# Recognizing a HIT family protein with a helical minibinder

A loop methionine stands out at this site on an Actinomycetes HIT family protein, offering a flexible, nonpolar side chain close to an aspartate. The binder is a 65-residue protein that meets the site with two helices. All structures and binding effects described here are model predictions, and experiments might show something different.

Target sequence: MTVPKGWFSSVDRNCVFCAIVSGAMPASVVHEDEDLIAFCDLMPINRGHVLVVPKRHATNLAELPEETGALMFPLAQRLAARIRDSALPADGINLILADGRAAGQTVFHVHLHVIPRMVNDGFALHGGAREATRSDLDQVAGLLRANP

Starting binder: RRRGGGPSPLLLRDIAEFGLWVALAYRVLVEEADDDDEDEAAEKRAFVARLQQQHRDMVRDAAAQ

A model of the two together, with the target as the first chain:
């Protein structure tokens, strides 16, 4: 698919996913509608690893309209079901969205990962998780509820 | 004073993946677009250069952690 003439000069684009949305760059597309596109990750954790991406650029969750976010989760649910109903090995599914560099975001266009998982597949969400006290949990909840 | 710690293996993997997106952009927009006019070719090269700069910034910032 060819891009509209002038695309590269008419867009404030430092974004590879915007180039995919416009058709300027190829992708292995698994879904496309007016609001969303979903395509295969170039460096999949496991076969079937796909990205659910809003067509309208949003750098992070704060920029993503809630109505667009509401569309992304059901699509991810349907893709997870398609993975499980296919010949792709999948004992489980991770849905992961990284918001910001500390979370591992490297393409600053919101994308929701749908990742097929297998027992002992070598992917791990690492961290030093430990039990928290009730007092600390209540304090954290208070900070997050501090909204009249 | 902080001790230890370079960038995590997961962050390094994600930076490497970004590099693959940049390489794809270069191949498709620069190498495989032989029939572009001069202005269009220059615009596409500028776009790829901006992606390359993002990648270099990621590498630099990861090394500073």
């Amino acid at each position: 698919m060819t891009v509209p003439k002038g695309w590269f000069s008419s867009v404030d684009r430092n974004c590879v996913f915007c180039a995919i949305v416009s058709g300027a760059m190829p992708a292995s597309v698994v879904h496309e509608d007016e609001d969303l596109i979903a395509f295969c990750d170039l460096m999949p954790i496991n076969r079937g690893h796909v990205l659910v991406v809003p067509k309208r650029h949003a750098t992070n969750l704060a920029e993503l309209p809630e109505e667009t976010g509401a569309l992304m989760f059901p699509l991810a649910q349907r893709l997870a079901a398609r993975i499980r109903d296919s010949a792709l090995p999948a004992d489980g599914i991770n849905l992961i969205l990284a918001d910001g560099r500390a979370a591992g975001q490297t393409v600053f266009h919101v994308h929701l990962h749908v990742i097929p998982r297998m027992v002992n597949d070598g992917f791990a969400l690492h961290g030093g998780a430990r039990e928290a006290t009730r007092s600390d949990l209540d304090q954290v909840a208070g900070l997050l509820r501090a909204n009249p | 004073r902080r001790r230890g710690g370079g960038p995590s293996p997961l962050l390094l993997r994600d930076i490497a993946e970004f590099g693959l997106w940049v390489a794809l952009a270069y191949r498709v927009l620069v190498e495989e677009a032989d029939d572009d006019d001069e202005d269009e070719a220059a615009e596409k090269r500028a776009f790829v250069a901006r992606l390359q700069q993002q990648h270099r910034d990621m590498v630099r910032d990861a090394a500073a952690q």

The binder's first helix runs past that methionine, M43, and target residues D41, L42, M25 and V107. Its second helix meets target W7, F8, N14 and V16. Each new design mutates the working design, meaning the best one so far.

## The surface around target F8 and V16

With L51Y, predicted affinity falls steeply. The starting leucine, on the second helix, rests against target V16, whereas the tyrosine design cannot be placed reliably on the target. The larger ring may not fit, but there are no dependable contacts to confirm this.

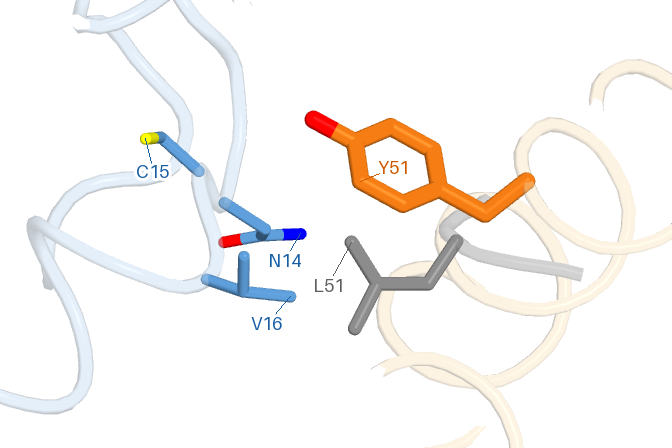
L51Y is shown with the old side chain in gray, the new one in orange, and target N14, C15 and V16 in blue. Each close-up shows one of several predicted models, with close polar atoms joined by dashes; the text follows the consensus of the predictions, so the two can differ.

L29F+F47L is inferior by the score. On the first helix, position 29 shifts from target F8 to A24 and M25. On the second, position 47 trades target W7, F8, R13 and A19 for N14, and binder Q54 loses a hydrogen bond to the target backbone. Reduced packing around the target's aromatic pair is a plausible cost, though the two mutations cannot be judged separately.

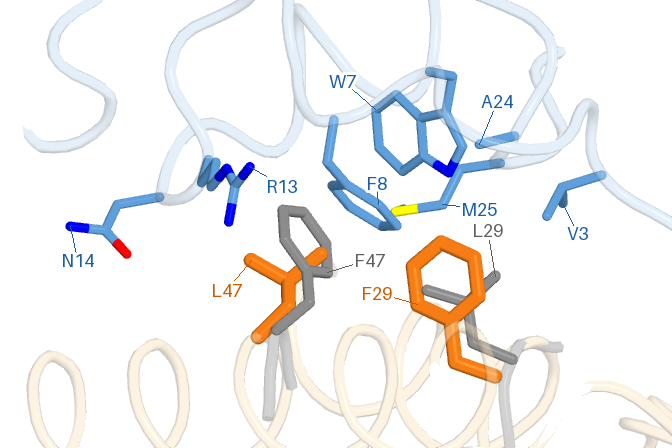
L29F+F47L appears with target W7, F8, R13, N14, A24 and M25.

## The loop bearing target D41

E17R is expected to give a stronger binder. The original glutamate, on the first helix, puts a negative charge close to target D41. Arginine forms a salt bridge with that aspartate and still touches target M43, so the gain probably comes from turning repulsion into attraction. The mutation enters the working design.

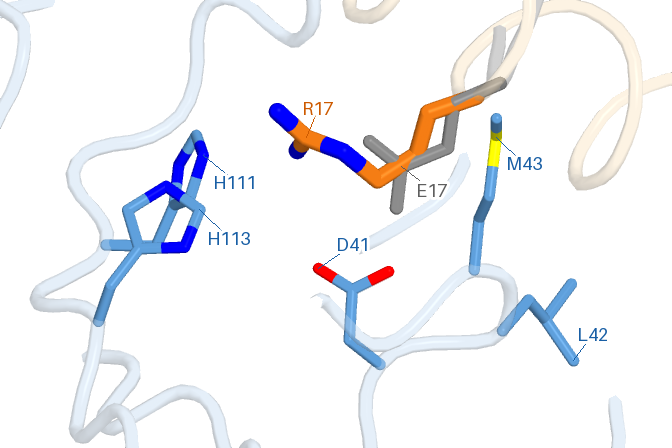
E17R is drawn with target D41, L42, M43, H111 and H113.

## Along the second helix

F47Y makes predicted affinity fall sharply. In the working design, phenylalanine lies against target F8 and A19. Tyrosine instead meets target W7 and N14 and hydrogen-bonds to the backbone of C15, while binder L29 loses target F8. The new bond apparently cannot repay the disturbed nonpolar packing.

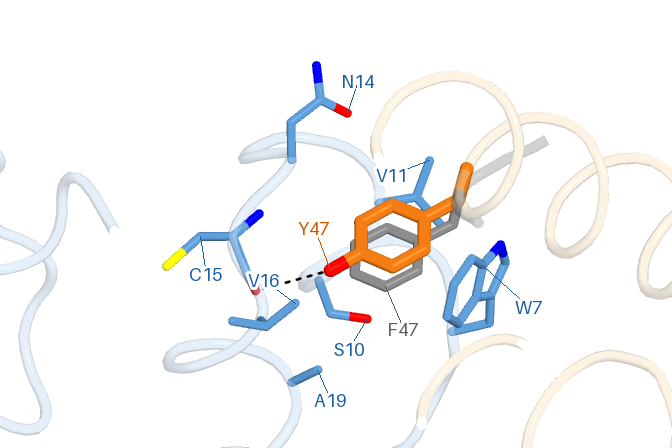
F47Y is seen among target W7, N14, C15, V16 and A19.

The F47H design is far inferior by the score. Where phenylalanine covers target F8 and A19, histidine yields no trustworthy arrangement of the complex. A smaller, more polar ring may suit this patch poorly, although that inference rests on chemistry alone.

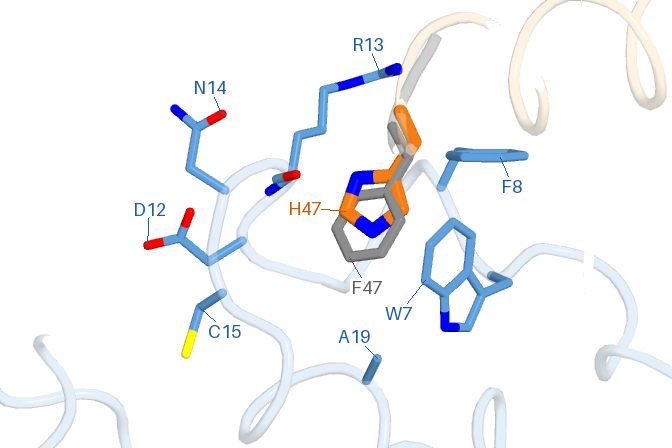
F47H is shown with target W7, F8, N14 and A19.

E43D leaves predicted affinity about level. Glutamate hydrogen-bonds to target S9 and the backbone of G6; the shorter aspartate gives up those bonds but touches target F8 and S9. The bonds seem to contribute little, and the working design keeps E43.

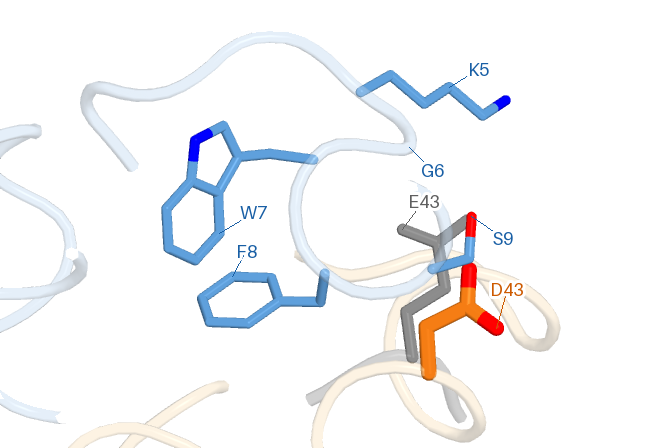
E43D appears beside the target stretch from K5 to S9.

By the score, D61E is about equal to the working design. Either acid forms a salt bridge with target R101, suggesting that this pairing tolerates an extra methylene group. The mutation is not carried forward.

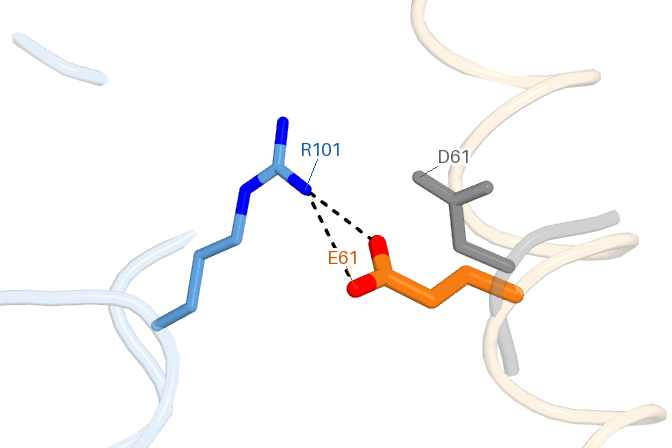
D61E is drawn with target R101.

## The loops at target M43 and T106

Predicted affinity rises with D14N+A16R, both on the first helix. Binder N14 keeps the backbone hydrogen bond to target T106, nestles against that residue, and adds a hydrogen bond to the backbone of target G104. An amide can donate hydrogen bonds, which a charged aspartate side chain cannot. Binder R16 lies against target M43, which alanine only grazes.

Nearby, binder R13 gains a salt bridge to target D41 and a hydrogen bond to the M43 backbone. Any of these changes could help, so neither mutation takes sole credit. Both join E17R in the working design.

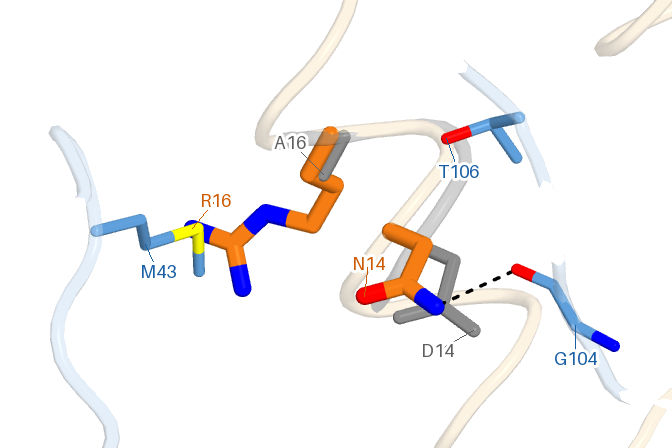
D14N+A16R is shown with target M43, G104 and T106.

M58L is expected to bind about as strongly as the working design. Methionine and leucine both touch target T106 from the second helix, so either nonpolar chain appears adequate. Binder M58 stays.

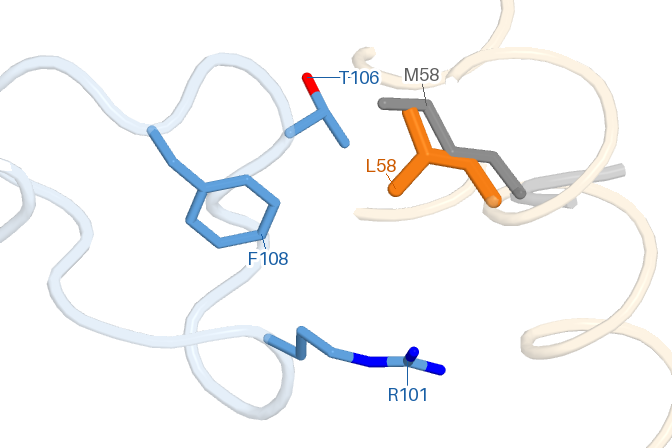
M58L appears with target R101, T106 and F108.

## The first helix and its neighbors across target V16, L42 and M43

W21L is superior by the score. From the middle of the first helix, tryptophan reaches target V16, F17, I20, F39 and L42, while leucine retains only V16 and L42. The contacts alone do not explain the gain; perhaps a compact side chain lets the helix settle with less strain. W21L is carried into the working design.

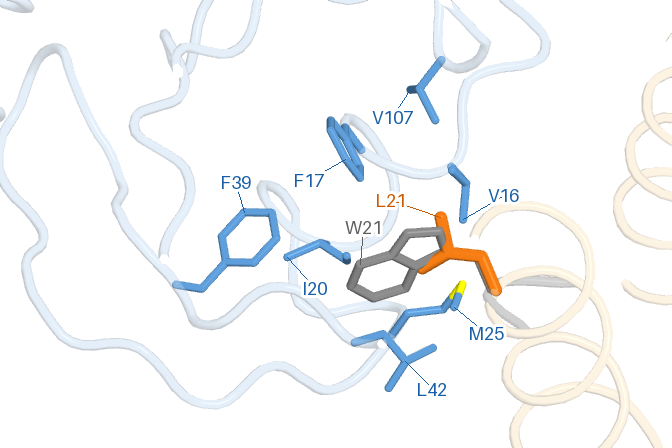
W21L is seen among target V16, F17, I20, F39 and L42.

R13L+F18G is expected to be a much weaker binder. Leucine still touches target M43 but cannot make arginine's hydrogen bond to its backbone or the salt bridge to target D41. Glycine gives up the packing of binder F18 against target V107 and may also loosen the first helix. How the penalty divides between them is unknown.

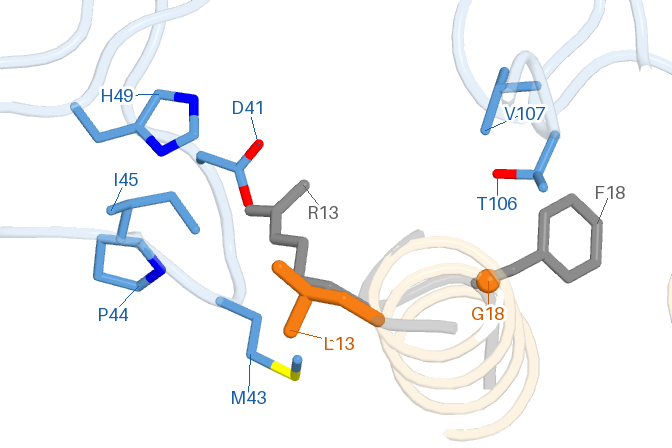
R13L+F18G is drawn with target D41, M43, T106 and V107.

Predicted affinity holds roughly steady with L20R. Leucine contacts target L42 and M43, and arginine retains L42, presumably through the hydrocarbon part of its chain. The working design keeps L20.

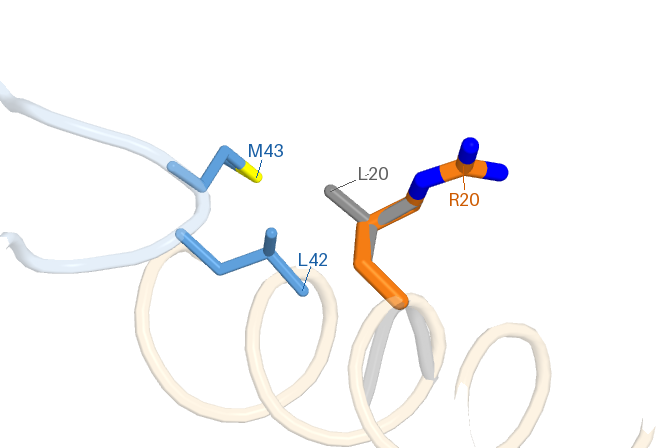
L20R is shown beside target L42 and M43.

For R16L+F47N, predicted affinity falls. Binder position 16 still meets target M43, but on the second helix N47 keeps only target F8, losing W7 and A19. Binder Q54 also loses its hydrogen bond to the target N14 backbone. The result agrees with the other replacements of F47, although R16L may contribute.

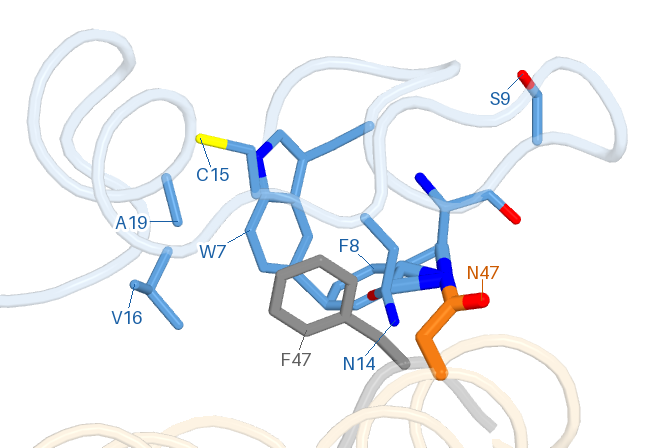
F47N appears with target W7, F8, N14 and A19.

L21F proves inferior by the score. Phenylalanine keeps target V16 and L42 and adds F17, while binder L29 and K44 shift from target F8 to W7. Taken with the tryptophan comparison, this suggests that a bulky ring here seats the binder less favorably despite its wider reach.

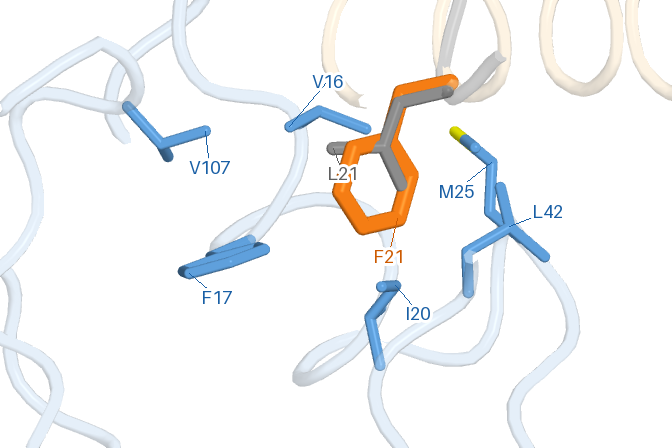
L21F is drawn among target V16, F17, I20 and L42.

A weaker binder is expected from R13K. Lysine preserves the positive charge and the hydrogen bond to the target M43 backbone, and it adds contact with target I45, but the salt bridge to D41 disappears. Arginine's longer reach and branched tip probably let it serve both polar partners at once.

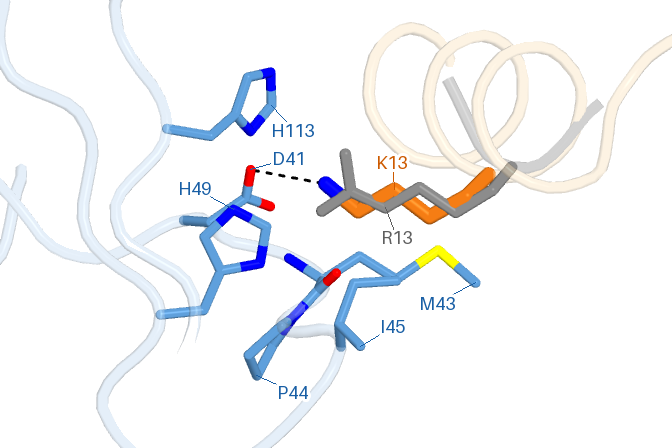
R13K is shown with target D41, M43, P44 and I45.

R16P+L21Y is inferior to the working design by the score. Proline still touches target M43, and tyrosine adds target F17 to leucine's contacts with V16 and L42. Proline tends to distort helices, and tyrosine returns aromatic bulk to position 21, so either could be responsible.

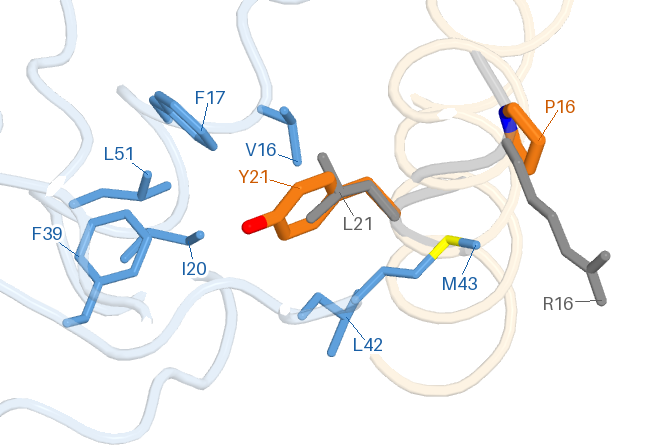
R16P+L21Y appears with target V16, F17, L42 and M43.

## The whole interface

The best design overall is D14N+A16R+E17R+W21L. It is far superior to the start by the score, and its interface is modelled with confidence.

Final binder: RRRGGGPSPLLLRNIRRFGLLVALAYRVLVEEADDDDEDEAAEKRAFVARLQQQHRDMVRDAAAQ

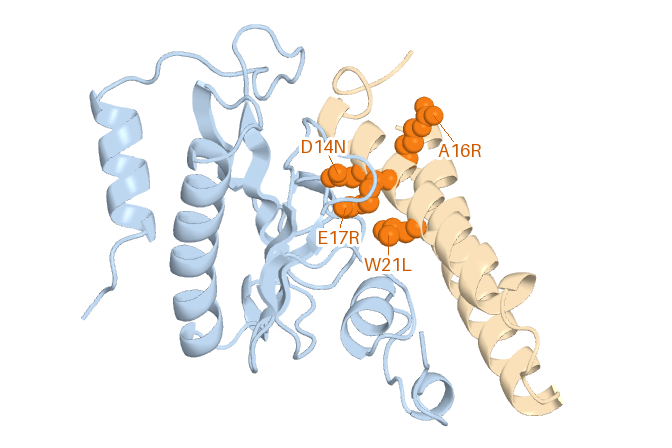
The final complex shows the target in pale blue and the binder in pale orange, with side chains that differ from the start as orange spheres.

The predictions favor arginines at binder positions 13 and 17, each pairing with target D41 while lying against M43. They also favor, as a pair, asparagine at 14 to bond with the target's G104–T106 loop and arginine at 16 to cover M43.

On the nonpolar surface, they favor leucine at binder position 21 against target V16 and L42, phenylalanine at 47 against W7, F8 and A19, and leucine over tyrosine at 51. Binder F18, against target V107, is worth retaining, though its role is never isolated. Positions 20, 43, 58 and 61 tolerate the substitutions tried.

The predictions argue against an acid at 17 facing target D41, lysine at 13, aromatic bulk at 21, and more polar rings at 47. Glycine or proline within the first helix also warrants caution, although each is tested only alongside another mutation.